# Minibinder mutations against a Bet v I/Major latex protein domain

The target was a Bet v I/Major latex protein domain-containing protein from Phaseoleae.

Target sequence: MIISLSGKISTELPVHATAEKWFHIMTKKLHHIQHVAGKIHGAKLHQGDDWHVNDSVKHWTYTLDGKTVTCLETIESVDEEKKRIAFKLFGEAIDDKYKVFNITFEAIEKDGGSAAVKWSIEYEKVSEEVHAPYGYLELYDHVTRDVDVHLLEGEKVSANKN

Starting binder: MTELEEVKAEVESLPNYKRKFEDGHVTFEFEYYGDKVEQIFFGGRVTINIYTSEGELIITIVIDLGNASVDELEDEAMRALRHFFSDR

The predicted pose of the binder on its target:
């Protein structure tokens, strides 16, 4: 019996912004994340001219486990009904550790009008010495909390007492 | 002692650490850095729920390794905890 190099890990976090607002930013304003999330230091188009289509390649700079790293990312699919987006990550921070690194984001409506977001990672390690990508779940936790604050701020009207 | 072994020893020494066995799954409950942690092992999966001291859900983490042994899954659960609490 061979120990599998493949696995799936996920995180689900309660959020205050609606599932619709979450899905909208992830499908229509992906480039905005670099201005909102403290762990994301830069994002730019590496290939293509539209952030939100399958063929474009995005280049991300971010903090992972206390170090600044980069990766490339493509959108693989978008499911409007399930509010789910599939991404594939590759490049500098990924290729030396993982042969496969697939991310799924899902915005979930909960009973009582609350919402949650779910991040799933399906991966295949290059070798047994590589650990599962728990650092990315931690990163997505931080990103989620920063983005949630931003989405709520966009709903607020600044009180102008003039 | 490995980094993982250090985390496991720390968790197992906590004053509110509890183990429960029910209907083919194992549940570990403990308090960690002021939060309440629940780990539920079933098959090749562990679900980790983390709550504030007041009982409000902070995050759920799921690790699904298929046919992993219980020992392998315990190791992975502790690695996940280390990452979640690394900024504490």
């Amino acid at each position: 019996m061979i120990i599998s190099l493949s696995g799936k890990i996920s995180t689900e976090l309660p959020v205050h912004a609606t599932a619709e607002k979450w899905f909208h930013i992830m499908t229509k304003k992906l480039h905005h994340i670099q201005h909102v999330a403290g762990k994301i230091h830069g994002a730019k188009l590496h290939q293509g001219d539209d952030w939100h289509v399958n063929d474009s390649v995005k280049h991300w700079t971010y903090t992972l486990d206390g170090k600044t790293v980069t990766c490339l990312e493509t959108i693989e699919s978008v499911d409007e009904e399930k509010k789910r987006i599939a991404f594939k990550l590759f490049g500098e921070a990924i290729d030396d550790k993982y042969k496969v690194f697939n991310i799924t984001f899902e915005a979930i409506e909960k009973d009582g009008g609350s919402a949650a977001v779910k991040w799933s990672i399906e991966y295949e390690k290059v070798s047994e010495e590589v650990h599962a990508p728990y650092g990315y779940l931690e990163l997505y936790d931080h990103v989620t909390r920063d983005v949630d604050v931003h989405l709520l701020e966009g709903e607020k009207v600044s009180a102008n007492k003039n | 002692m490995t980094e993982l072994e250090e985390v496991k020893a720390e968790v197992e020494s906590l004053p509110n650490y509890k183990r429960k066995f029910e209907d083919g799954h194992v549940t570990f409950e403990f308090e960690y850095y002021g939060d309440k942690v629940e780990q539920i092992f079933f098959g090749g999966r562990v679900t980790i729920n983390i709550y504030t001291s007041e009982g409000e859900l902070i995050i759920t983490i799921v690790i699904d390794l298929g046919n992993a042994s219980v020992d392998e899954l315990e190791d992975e659960a502790m690695r996940a905890l280390r990452h979640f609490f690394s900024d504490r």

All structures and binding outcomes here are computational predictions, and none was measured.

## 1. E72→M

Binder E72, in helix 2, only grazed target I3. With methionine there, the modelled interface was essentially unchanged, and the starting design remained the parent. M72 made no lasting target contact, suggesting a peripheral position.

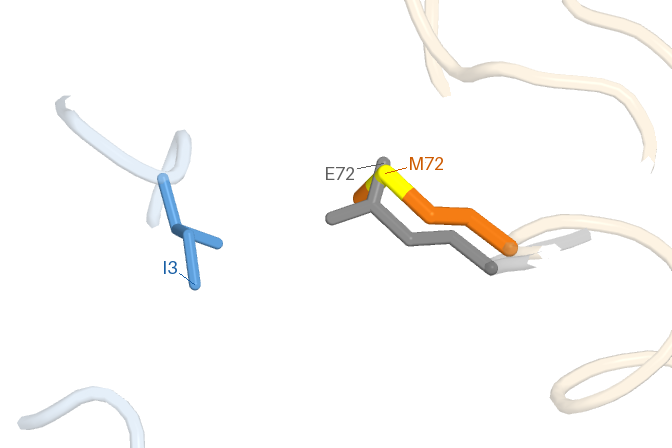
E72→M beside target I3, with the old side chain gray, the new one orange and target residues blue. In every panel, a dashed line is a polar contact in that particular model; a bond that most other predictions lack is treated as absent in the text.

## 2. I63→W and D64→R

In binder strand 5, I63 rested against target I9 and Y134, while D64 paired its backbone with target K8. The modelled interface deteriorated sharply, and the mutant was dropped. It could not be placed reliably on the target, so its contacts were unknown. Tryptophan may have been too bulky, although arginine could also have contributed.

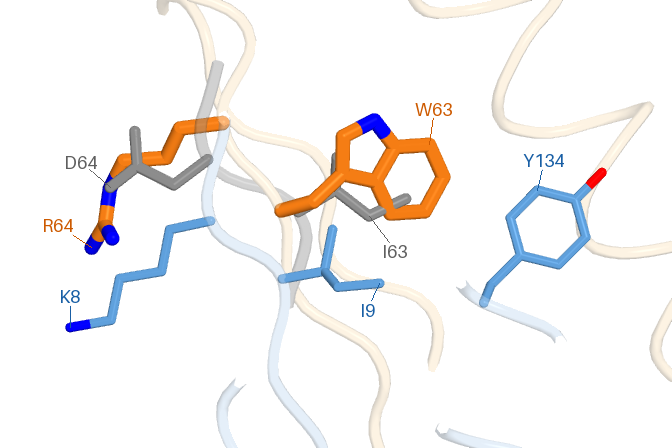
I63→W and D64→R with target K8, I9 and Y134.

## 3. I59→S and I63→W

Binder I59, also in strand 5, lay against target T11, L13 and D141, and binder I63 against target I9 and Y134. Replacing both was predicted to diminish binding greatly, so the parent stayed. Again no reliable binding arrangement emerged. The shared tryptophan was a suspect, but it was never tested alone, and the small, polar serine probably gave up packing too.

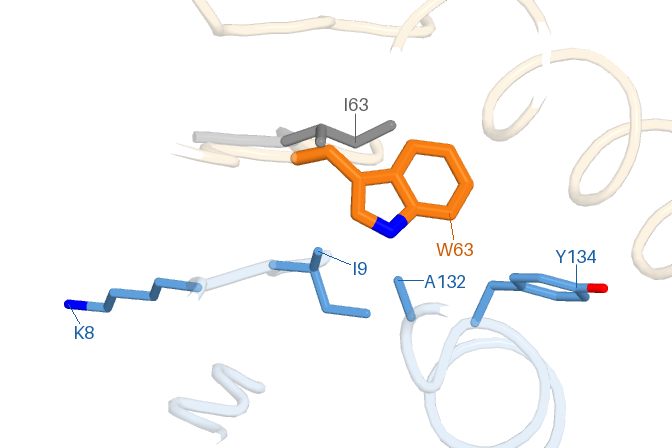
I63→W among target K8, I9, A132 and Y134.

## 4. D75→V

Binder D75 sat in helix 2 without any persistent target contact. Valine was predicted to boost binding greatly, and this mutant became the parent.

V75 made no persistent contact either, and binder T60 lost its backbone hydrogen bond to target T11, so the contacts did not explain the gain. Removing a charge from an acidic stretch of helix may have steadied the binder's own fold.

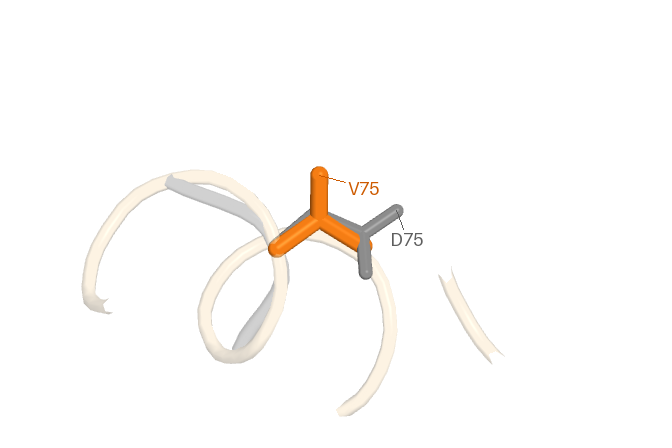
D75→V, with no target residue near enough to be drawn.

## 5. S86→R

Binder loop residue S86 hydrogen-bonded to target E138. Predicted binding held level with arginine, which was not kept. R86 leaned on target D65 and formed salt bridges with it and E138. The cost of ordering a long side chain and stripping water from the charges may have cancelled their attraction.

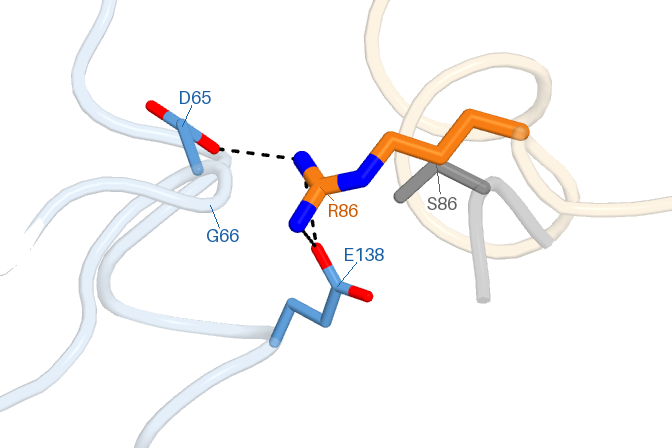
S86→R with target D65, G66 and E138.

## 6. I59→W and D64→W

In the parent, I59 nestled against target T11, L13 and D141, and D64 shared a backbone hydrogen bond with target K8. With both tryptophans, the modelled interface deteriorated severely, and neither was retained.

W59 kept the same neighbours and hydrogen-bonded to target T11, while W64 preserved the backbone pairing. Binder T60 regained its bond to target T11, but binder I58 lost its backbone bond to target R145. A large ring at 59 may have displaced that end of the strand, though its effect could not be separated from that of W64.

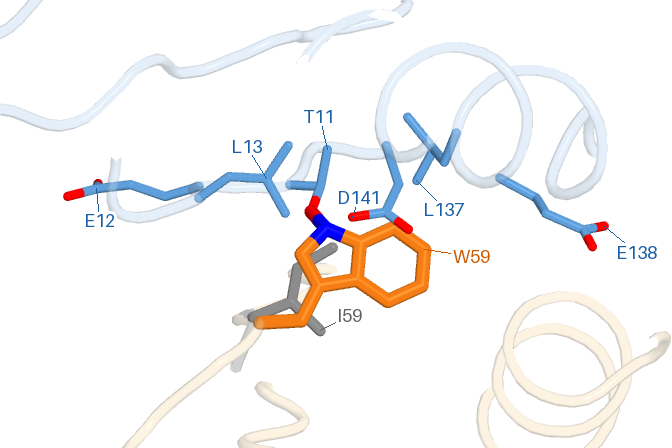
I59→W among target T11, E12, L13, L137, E138 and D141.

## 7. I58→W and I61→Q

Along binder strand 5, I58 made a backbone hydrogen bond to target R145, and I61 brushed target S10, T11 and L137. The modelled interface neither improved nor deteriorated appreciably, leaving the parent in place.

W58 lay against target R145 instead of bonding to it. Q61 hydrogen-bonded to target D141 and pressed against T11, which binder I59 no longer did. These gains and losses plausibly balanced.

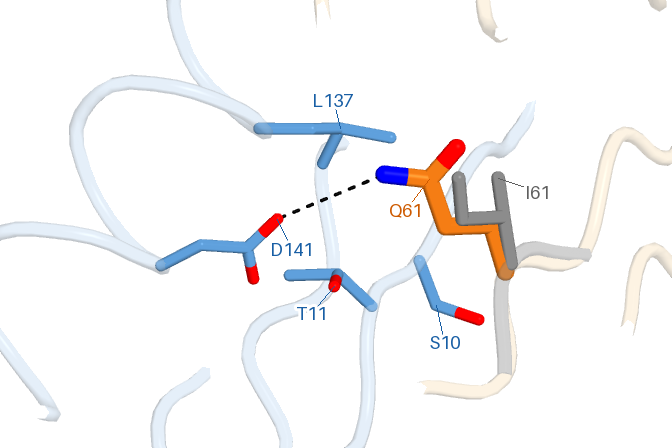
I61→Q with target S10, T11, L137 and D141.

## 8. T60→K and D87→H

Binder T60, in strand 5, paired its backbone with target E12. Binder loop residue D87 formed a salt bridge with target K39 but sat near the like-charged E138. Together the mutations made little difference to predicted binding and were set aside.

K60 kept the pairing, and H87 rested on target D65 and E138. Binder I61 and F84 gained packing against target L137, while binder I58, I59 and I63 lost contacts with target R145, D141 and I9, respectively. Any relief of charge repulsion may have been offset by these losses and the missing salt bridge.

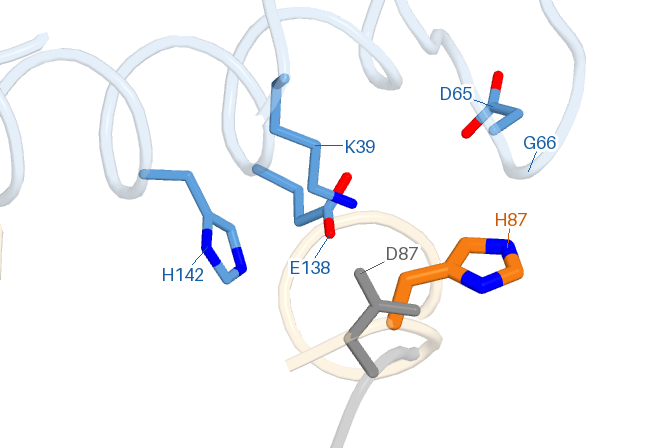
D87→H near target K39, D65, G66, E138 and H142.

## 9. L65→M and E76→K

Binder loop residue L65 skimmed target S6, G7 and Y123, whereas E76, in binder helix 2, both packed against and hydrogen-bonded to target Y134. This pair was predicted to diminish binding substantially and was discarded.

M65 settled on target G7 and binder D87 on target E138, but K76 hardly reached Y134. Binder I63 and R79 also lost packing against target Y134 and H131, respectively. Lysine cannot accept a hydrogen bond from tyrosine as glutamate can, making E76→K the likelier cause, though it was not isolated.

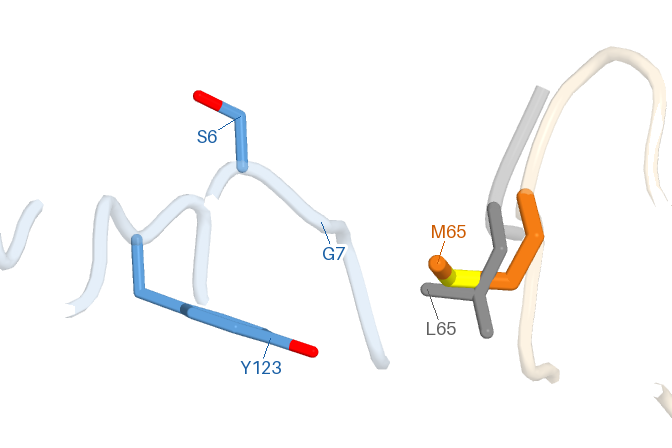
L65→M beside target S6, G7 and Y123.

## 10. R79→M and F84→H

In binder helix 2, R79 hydrogen-bonded to target H131 and lay across both H131 and Y134, while F84 lightly touched target D141. The modelled interface came out much the same, so the parent was kept.

M79 preserved the packing without the hydrogen bond, suggesting that arginine's hydrocarbon stem mattered more than its charged tip. H84 only grazed target E138 and D141, and binder T60 recovered its bond to target T11.

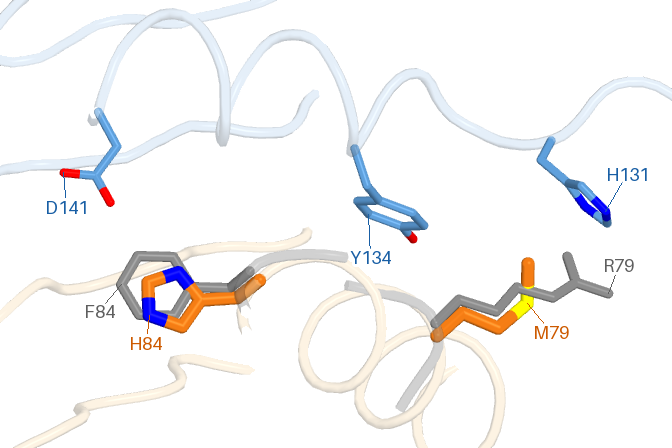
R79→M and F84→H with target H131, Y134 and D141.

## 11. T60→N and R79→Q

The parent's T60 paired with the backbone of target E12, and its R79 engaged target H131 and Y134. Here the modelled interface deteriorated, and the mutant was rejected.

N60 kept the pairing and added a backbone bond to target T11, while binder E72 gained packing against target I2. Q79 stayed on target Y134 but lost H131. Since both arginine and methionine had covered H131, that lost packing was a plausible cause, although asparagine's poor fit to strands could also have mattered.

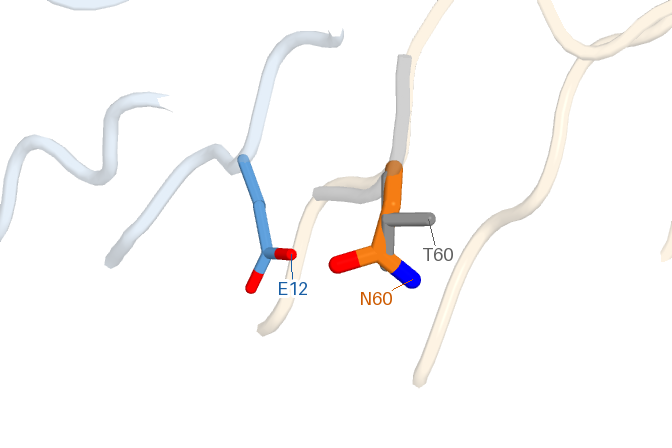
T60→N opposite target E12.

## 12. I58→L and F84→Q

Binder I58 held target R145 through a backbone hydrogen bond, and binder F84 made only glancing contact with target D141. The mutations were predicted to boost binding, and both joined V75 in the new parent.

L58 retained the backbone bond, Q84 hydrogen-bonded to target D141, and binder T60 regained its bond to target T11. An amide probably suited the aspartate better than phenylalanine or histidine, neither of which had bonded to it. Still, neither mutation was tested alone.

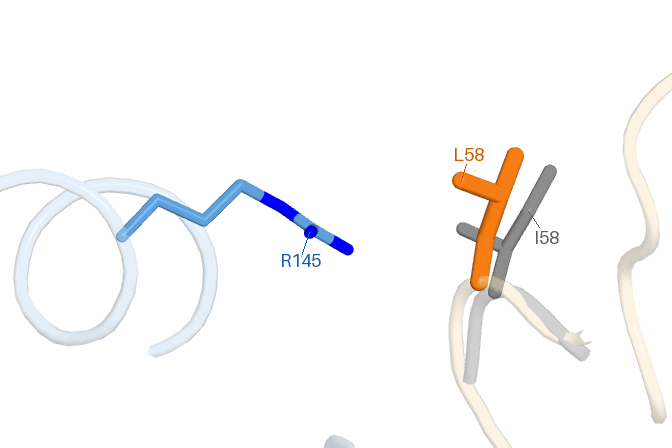
I58→L beside target R145.

## 13. L58→Q and S86→N

In the new parent, L58 made the backbone bond to target R145, and S86 just reached target E138. Predicted binding scarcely moved, and the mutations were not adopted. Q58 kept the bond, as expected for a main-chain contact, while N86 merely brushed target D65 and E138.

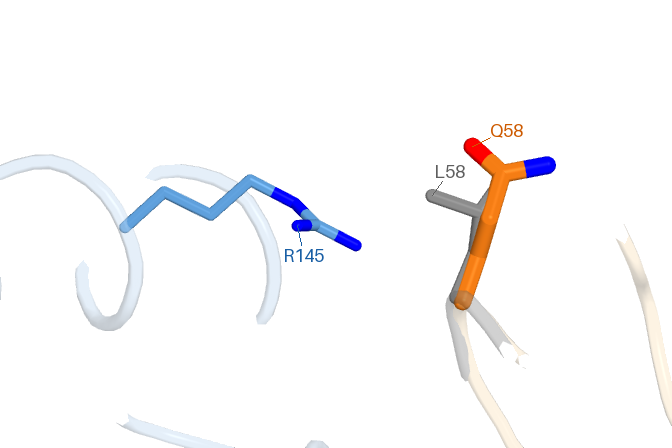
L58→Q beside target R145.

## 14. L57→V

Binder L57, in the loop before strand 5, had marginal contact with target P14. Shortening it to valine left the modelled interface about as it was, and the parent stood. V57 touched P14 just as lightly, so there was probably little packing to lose.

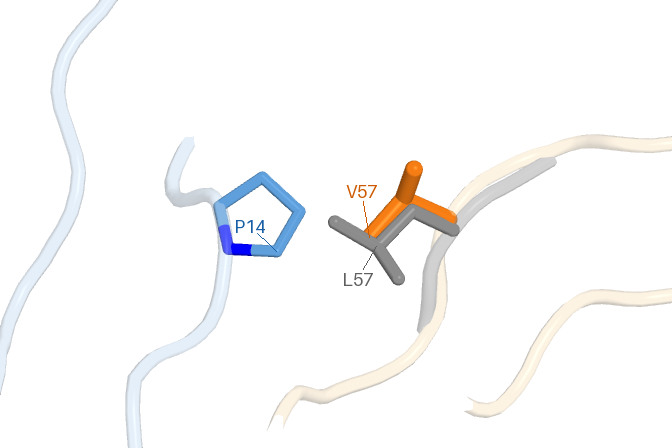
L57→V near target P14.

## 15. V62→K

Binder V62, in strand 5, paired its backbone with target S10. Lysine was predicted neither to boost nor to diminish binding noticeably, and was not carried forward. K62 maintained the pairing, which apparently depended little on the side chain.

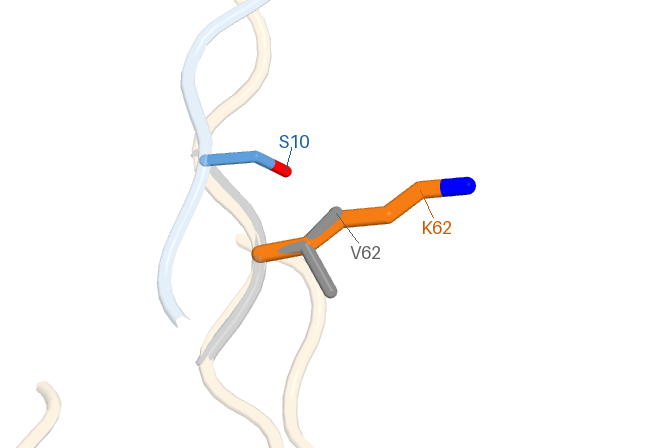
V62→K opposite target S10.

## The best design and what the predictions favored

The best design carried I58→L, D75→V and F84→Q. Its interface was modelled with confidence and was greatly improved over the start.

Final binder: MTELEEVKAEVESLPNYKRKFEDGHVTFEFEYYGDKVEQIFFGGRVTINIYTSEGELLITIVIDLGNASVDELEVEAMRALRHQFSDR

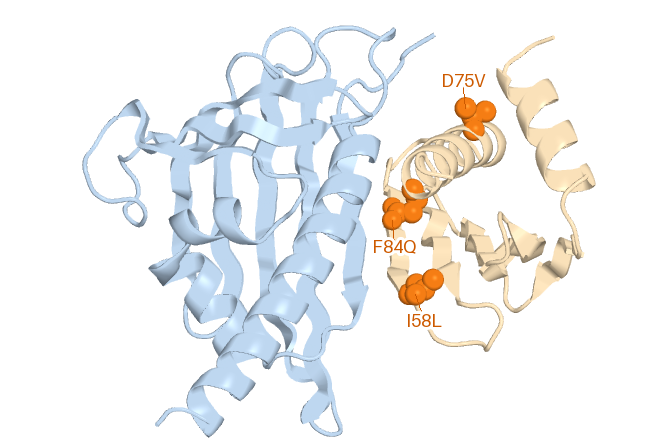
The final complex, with the target pale blue, the binder pale orange and side chains differing from the start as orange spheres.

The predictions favored a binder strand whose positions 60, 62 and 64 paired with the backbone of target E12, S10 and K8. Isoleucines at binder 59 and 63 supplied the packing, against target T11, L13 and D141 and against target I9 and Y134, respectively.

On binder helix 2, they favored surrounding target Y134 with E76, A80, H83 and a long side chain at 79 that also covered target H131. Valine was preferred to aspartate at binder 75, despite lacking a steady contact. Glutamine at binder 84, bonded to target D141, was favored together with leucine at 58.

Binder positions 57, 62, 72 and 86 tolerated the substitutions tried, and extra salt bridges from 86 brought no predicted gain. Judging from paired mutations only, the changes to avoid were tryptophan or serine at 59, tryptophan at 63, lysine at 76 and glutamine at 79, with their partner mutations at 60, 64 and 65 also under suspicion.